# Side-chain recognition between a minibinder and a bacterial DUF3276 protein

The target was a bacterial protein of the DUF3276 family, possibly one domain of it. Its site combined strands and a helical stretch, with aromatic and aliphatic side chains flanked by charged ones.

Target sequence: MLSPTHLRREGEDYEAQILSKAVKAGRRTYFFDVRATRGDDYFLTITESRKITAPDGTSSYDRHKIFLYKEDFSKFADGLHEVVEFIRRSKACPEPEE

Starting sequence of the 81-residue minibinder: MSKDSLKKLLEFLKKVIEILAELIKALKDDLDKSDDDDSDDDDLKDLIEFLEALYDVFKEAYEKLKAIKDNGGDDDDDDDS

The predicted pose of the binder on its target:
């Protein structure tokens, strides 16, 4: 169902793209790609892509990529959860939590 | 193919989806407390929209990968293909 995209760049393990999703956020687009390593382990990449227009009218893309492997999933989720819990407590009355 | 990594990825997605749902609910409750014409409400609405889009993407990914694990291939009723 997905159309081909420019995610097919040379590089690492280009042979095993399982799923690709994009979320637009103004001038940025966030790509979430599930791929497999040569050892058939699934991993996630998150790519921030932002279009930059130079004064001479030419365009380029500023990209930053994060790799999350299976051993990183729990640590990343825990860190995200702590930040979200902080935001939630700041919006509500403070109370003790575990 | 490693079923362990697919299981861990599914657990990760489910956890992130739950975290996003909690954040979205908190921000919507904050929006409800706001009287109706504060300029900061537009930024908050934009953030909520982005988080809901992110939530939907992760939920779709979870359902597709779960279907692969269960050898089904069923998607939720989402007609955008």
């Amino acid at each position: 169902m997905l159309s081909p995209t420019h995610l097919r760049r040379e590089g690492e393990d280009y042979e095993a793209q399982i799923l690709s999703k994009a979320v637009k956020a103004g001038r940025r687009t966030y790509f979430f790609d599930v791929r497999a390593t040569r050892g058939d382990d699934y991993f996630l990449t998150i790519t921030e892509s932002r279009k930059i227009t130079a004064p001479d009218g030419t365009s380029s893309y500023d990209r930053h990529k994060i790799f999350l492997y299976k051993e990183d999933f729990s640590k990343f989720a825990d860190g995200l959860h702590e930040v979200v819990e902080f935001i939630r407590r700041s919006k509500a009355c403070p109370e003790p939590e575990e | 193919m490693s079923k362990d990594s697919l299981k861990k990825l599914l657990e990760f997605l489910k956890k992130v989806i739950e975290i996003l749902a909690e954040l979205i609910k908190a921000l919507k409750d904050d929006l409800d407390k706001s009287d109706d014409d504060d300029s900061d409400d537009d930024d908050l609405k934009d953030l909520i929209e982005f988080l809901e889009a992110l939530y939907d993407v992760f939920k779709e990914a979870y359902e597709k990968l779960k279907a692969i694990k269960d050898n089904g291939g069923d998607d939720d009723d989402d007609d955008d293909s």

The binder's first helix lay mainly against the target's helical stretch, and its second against the strands. Each reported effect rests on a computed assessment of a predicted structure; nothing was measured. Every trial made replacements in the best binder so far, the incumbent, and was compared with it.

Trial 1. Replacing E with K at position 22 and F with D at position 50 gave a large predicted loss. In the first helix, E22 had sat near the like charge of target E85; in the second, F50 had rested on target V23, A25 and Y30. The variant could not be placed reliably. Putting a carboxylate on that hydrophobic patch plausibly outweighed any relief of repulsion, although the replacements were not separated. The starting design remained the incumbent.

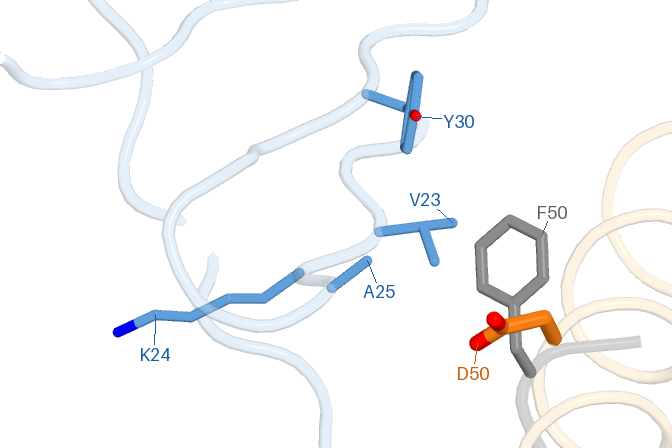
F to D at binder position 50 near target V23, A25 and Y30, with the old side chain gray, the new one orange and target residues blue. The close-ups each come from a single predicted structure, whose polar contacts are dashed; only those that persist from model to model count as bonds in the text.

Trial 2. With K to E at position 64, D to G at position 74 and D to S at position 75, the modelled interaction got stronger. K64, in the second helix, had leaned on target L19, whereas E64 formed a salt bridge with target K21. Binder L65 also gained contact with L19. The other two positions lay in a loop and made no lasting target contact before or after. The new charge pair was the likeliest cause, though it was not isolated. All three replacements were carried forward.

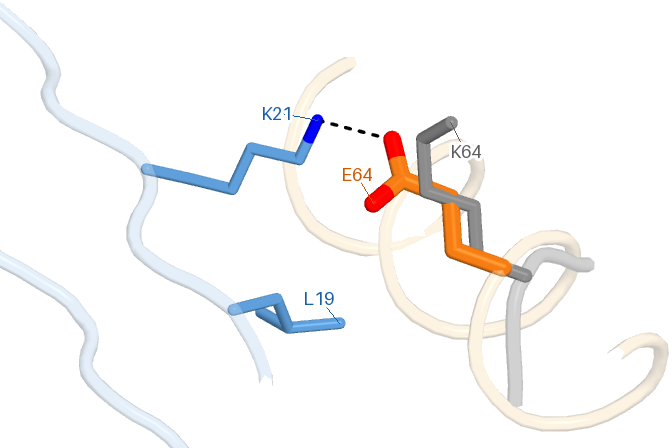
K to E at binder position 64, with target L19 and K21.

Trial 3. Changing I to K at position 19 and L to Q at position 54 weakened the modelled interaction greatly. I19, in the first helix, had nestled against target L80, H81 and V84, while L54, in the second, had met target F32. No dependable arrangement emerged. Either polar newcomer could have spoiled a hydrophobic contact, and both were dropped.

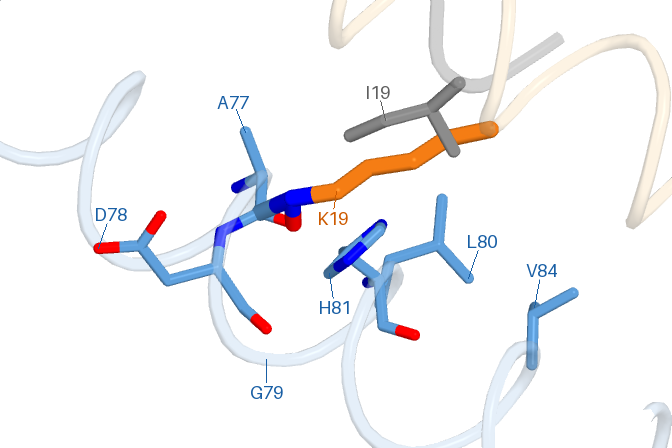
I to K at binder position 19, with target A77, L80, H81 and V84.

Trial 4. I to H at position 19, made alone, brought a large predicted loss. The binder's placement became uncertain, which suggested that a flat, polar ring could not stand in for an aliphatic side chain against target L80, H81 and V84. The incumbent kept its isoleucine.

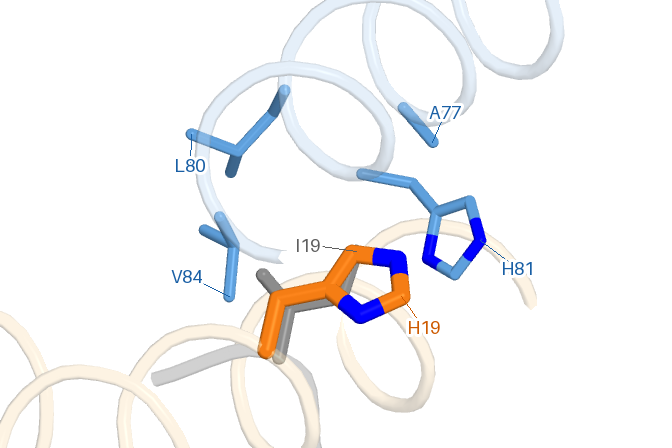
I to H at binder position 19, beside target A77, L80, H81 and V84.

Trial 5. S to R at position 2, D to K at position 30 and L to V at position 54 together produced a predicted loss. In the first helix, R2 kept serine's contact with target D40 but approached the positive target K70, and K30 gave up the salt bridge to target K91. V54 still reached target F32. Nearby contacts shifted, with binder I19 trading target V84 for A77. The two poorly matched charges were plausible culprits, and the set was discarded.

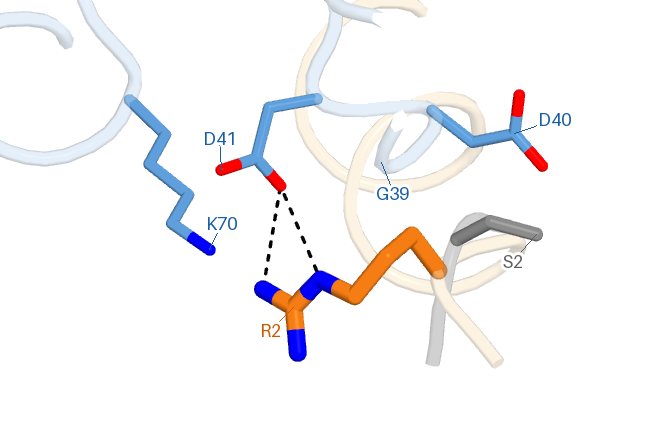
S to R at binder position 2, with target D40, D41 and K70.

Trial 6. After S to T at position 5, the modelled interaction got much weaker. S5, early in the first helix, had hydrogen-bonded to the backbone of target D40 and Y42 and touched target D41 and K70. Threonine retains the hydroxyl but adds a methyl branch, which perhaps disturbed the local geometry. With no trustworthy complex to inspect, the contacts could not explain so large an effect. Serine stayed.

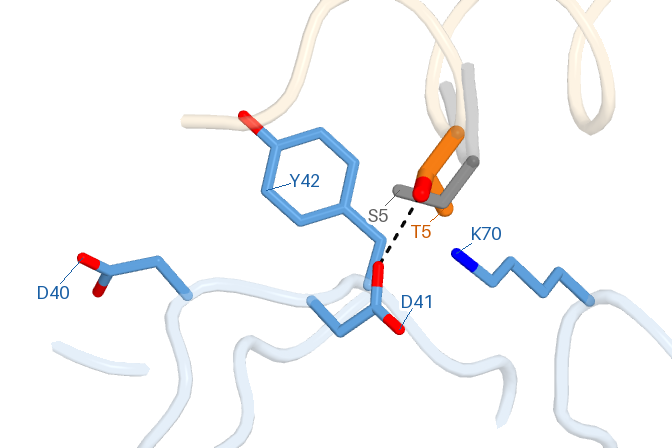
S to T at binder position 5, among target D40, D41, Y42 and K70.

Trial 7. Pairing F to L at position 12 with I to E at position 19 caused a large predicted loss. Both lay in the first helix, where F12 had fitted against target F73, F76 and A77. The variant found no well-defined position on the target. Leucine offered less surface than the ring, but a charge beside target L80 and V84 might have sufficed to explain the result. Neither was retained.

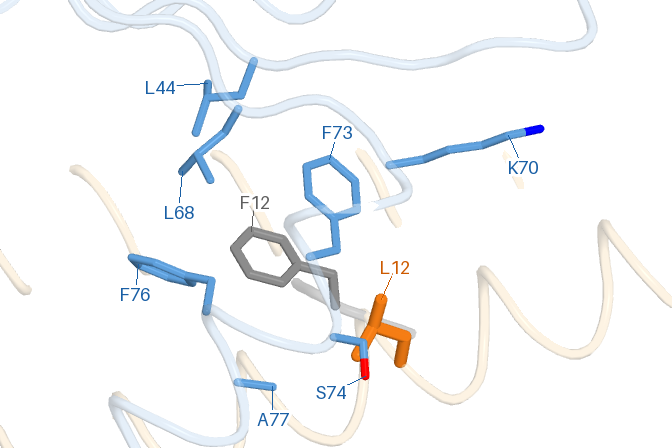
F to L at binder position 12, with target F73, F76 and A77.

Trial 8. L to W at position 6 left the modelled interaction far weaker. This first-helix leucine had lain against the ring of target Y42. The complex became too uncertain to show new contacts, but the bulky indole was presumably a poor match for the space leucine had filled. The replacement was rejected.

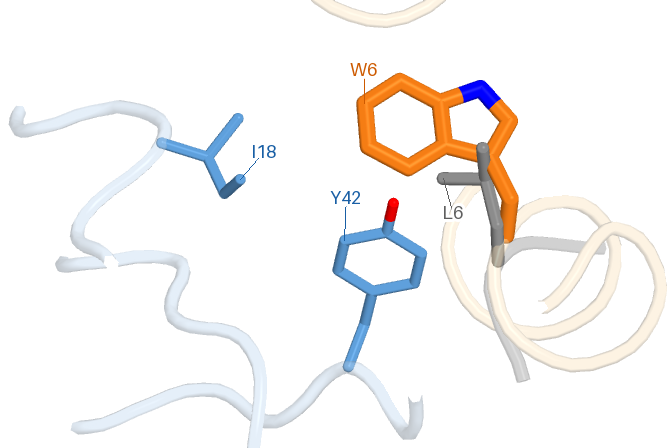
L to W at binder position 6, near target I18 and Y42.

Trial 9. The combination of F to W at position 12 and D to E at position 30 gave a large predicted loss. Both preserved chemical class while adding size, and no reliable complex resulted. Tryptophan may have crowded target F73, F76 and A77, or the longer acid may have upset the pairing with target K91. The incumbent was unchanged.

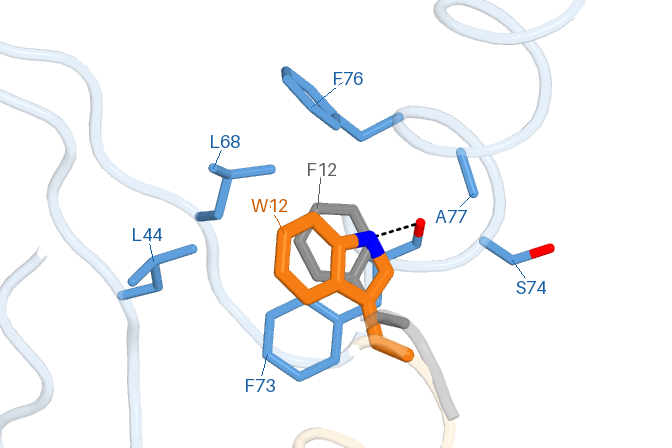
F to W at binder position 12, beside target L68, F73, F76 and A77.

Trial 10. When E to A at position 64 accompanied I to F at position 68, the modelled interaction weakened sharply. In the second helix, E64 had paired with target K21, and I68 had only grazed target I18 and Y42. The variant's placement was unresolved. Alanine could not keep the salt bridge, and the added ring may have lacked room, but their shares were unknown. Both were set aside.

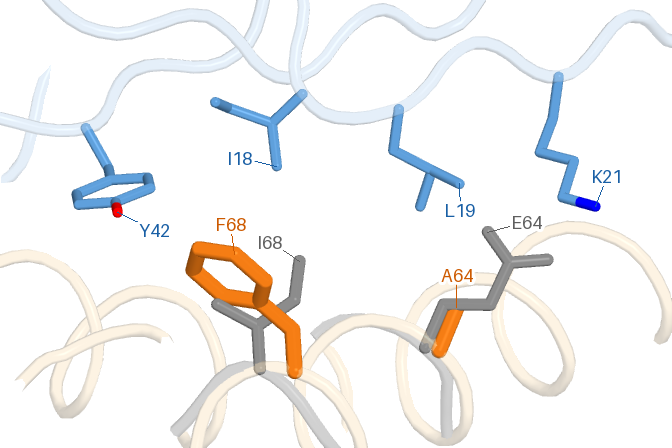
E to A at binder position 64 and I to F at position 68, with target I18, L19, K21 and Y42.

Trial 11. A large predicted loss followed V to Y at position 57. The compact valine, in the second helix, had sat against target K21 and V23. Tyrosine yielded no convincing arrangement, probably because its long side chain could not fit where the helix ran close to the strands. Valine was retained.

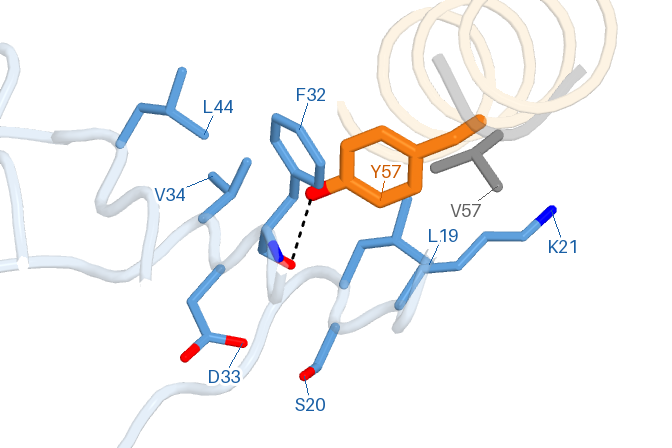
V to Y at binder position 57, with target L19, K21, F32 and V34.

Trial 12. L to V at position 6 made the modelled interaction much weaker. Again the binder could not be located with confidence. Valine is shorter than leucine and less favorable in a helix. Taken with tryptophan, it suggested that the contact with target Y42 depended on shape as well as hydrophobicity. Leucine stayed in place.

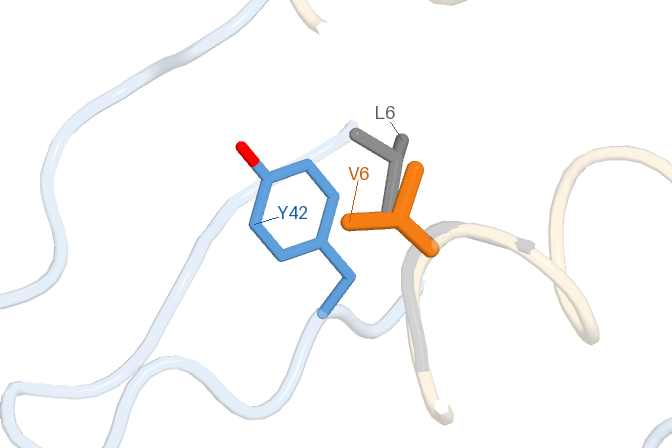
L to V at binder position 6, next to target Y42.

Trial 13. Replacing A with I at both positions 26 and 61 gave a predicted gain. In the first helix, A26 had scarcely reached target R88 and K91, whereas I26 settled against both. In the second, I61 kept alanine's contact with target L19 and added K21. Binder F12 also gained target L68, while binder L23 lost target I87 and S5 lost some contacts. The isoleucines apparently filled spare room, using the hydrocarbon stems of arginine and lysine as packing surfaces. The pair entered the incumbent, with the credit undivided.

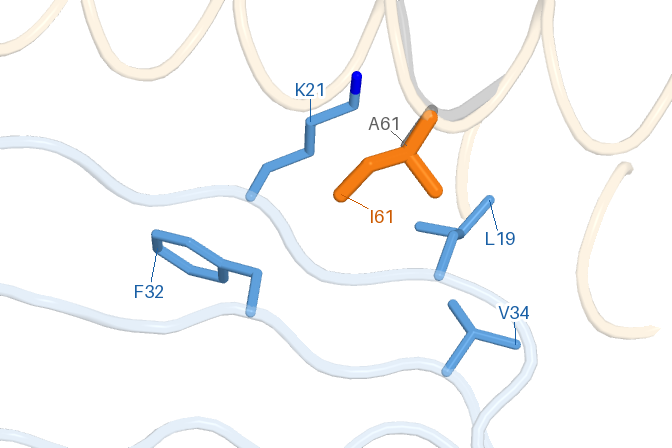
A to I at binder position 61, with target L19, K21, F32 and V34.

Trial 14. K to I at position 8, F to W at position 12 and I to K at position 26 together brought a large predicted loss. Along the first helix, K8 had touched target F73, F12 had occupied the neighboring hydrophobic patch, and I26 had met target R88 and K91. No credible complex was obtained. Crowding by tryptophan would agree with trial 9, but K26 also risked repulsion from two positive neighbors. None was kept.

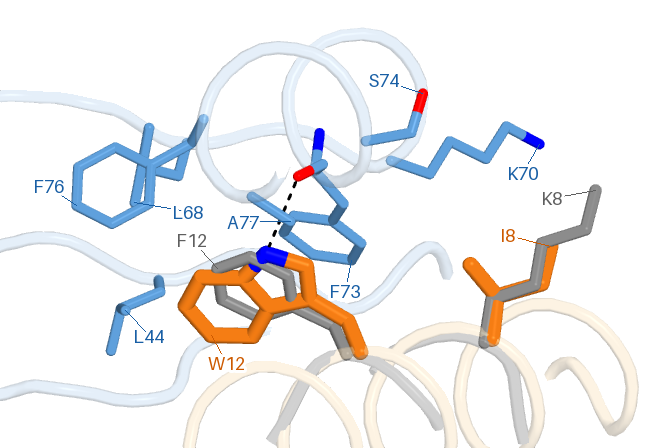
K to I at binder position 8 and F to W at position 12, with target L68, K70, F73, F76 and A77.

Trial 15. With K to R at position 15, the modelled interaction got stronger. This first-helix lysine had paired with target D78 in the starting design but had no persistent contact in the incumbent. Arginine restored the salt bridge and lay against target A77, probably helped by its reach and broad guanidinium group. Meanwhile, binder S5 regained packing against target Y42 and binder L9 lost it. R15 was carried forward.

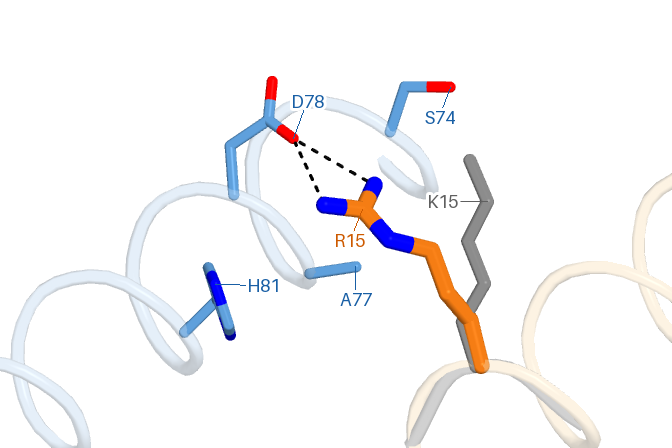
K to R at binder position 15, near target A77, D78 and H81.

Trial 16. S to P at position 5 with I to T at position 19 led to a predicted loss. Proline touched target D40 and Y42 but lacked serine's hydrogen bond to the Y42 backbone. Threonine held target L80 and V84 but lost H81. Either deficit could have mattered. The contacts did not explain why this pair was tolerated better than threonine alone at position 5. Neither was adopted.

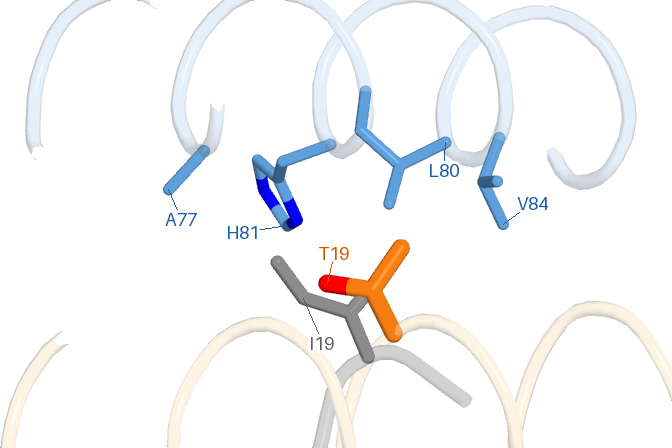
I to T at binder position 19, with target A77, L80, H81 and V84.

Trial 17. M to S at position 1 produced a predicted gain. The methionine, in the loop before the first helix, had merely brushed target D40, D41 and K70. S1 made a hydrogen bond through its backbone to D41. Binder S2 gained a backbone-to-backbone hydrogen bond with D40, and binder D4 a salt bridge with K70. The smaller residue seemingly let the terminus settle onto this polar edge, and it was kept.

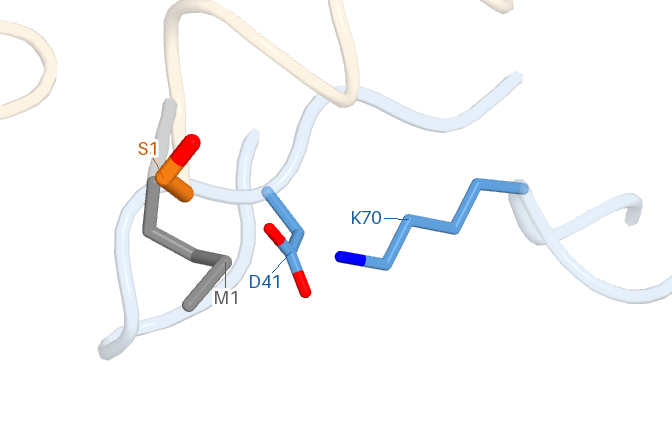
M to S at binder position 1, with target D41 and K70.

The design from trial 17 was the best overall, with a confidently modelled interface and a large predicted gain over the start. It carried S1, R15, I26, I61, E64, G74 and S75.

Final sequence: SSKDSLKKLLEFLKRVIEILAELIKILKDDLDKSDDDDSDDDDLKDLIEFLEALYDVFKEIYEELKAIKDNGGGSDDDDDS

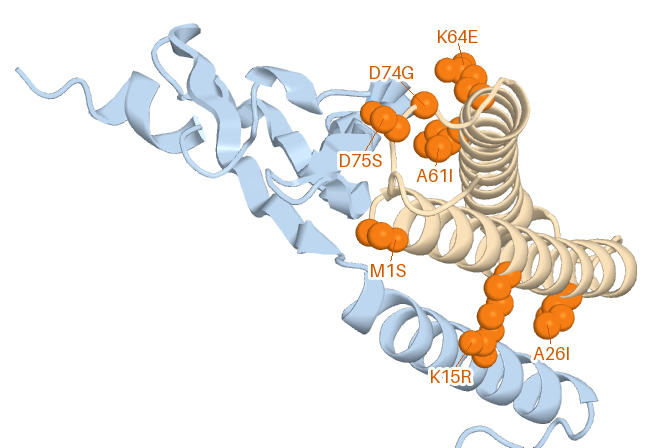
The whole final complex, with the target pale blue, the binder pale orange and side chains that differ from the start as orange spheres.

For this target, the predictions favored a closely fitted hydrophobic center. On the binder's first helix, that meant leucine at position 6 against target Y42 and isoleucine at position 19 against target L80, H81 and V84. Phenylalanine at position 12 filled the patch around target F73 and F76, although it was never replaced alone. On the second helix, F50, L54, a compact V57 and F58 covered the target's strands around V23, Y30 and F32. Isoleucines at binder positions 26 and 61 were favored as a pair.

Around that center, the predictions favored small serines at binder positions 1 and 5 and complementary charges: arginine at position 15 for target D78 and, on less direct evidence, acids at positions 30 and 64 for target K91 and K21. They argued against polar or charged side chains on the hydrophobic patches, positive charges beside the target's lysines, and larger rings at positions 6, 57 and probably 12. Even modest replacements, threonine at position 5 and valine at position 6, were predicted to be costly.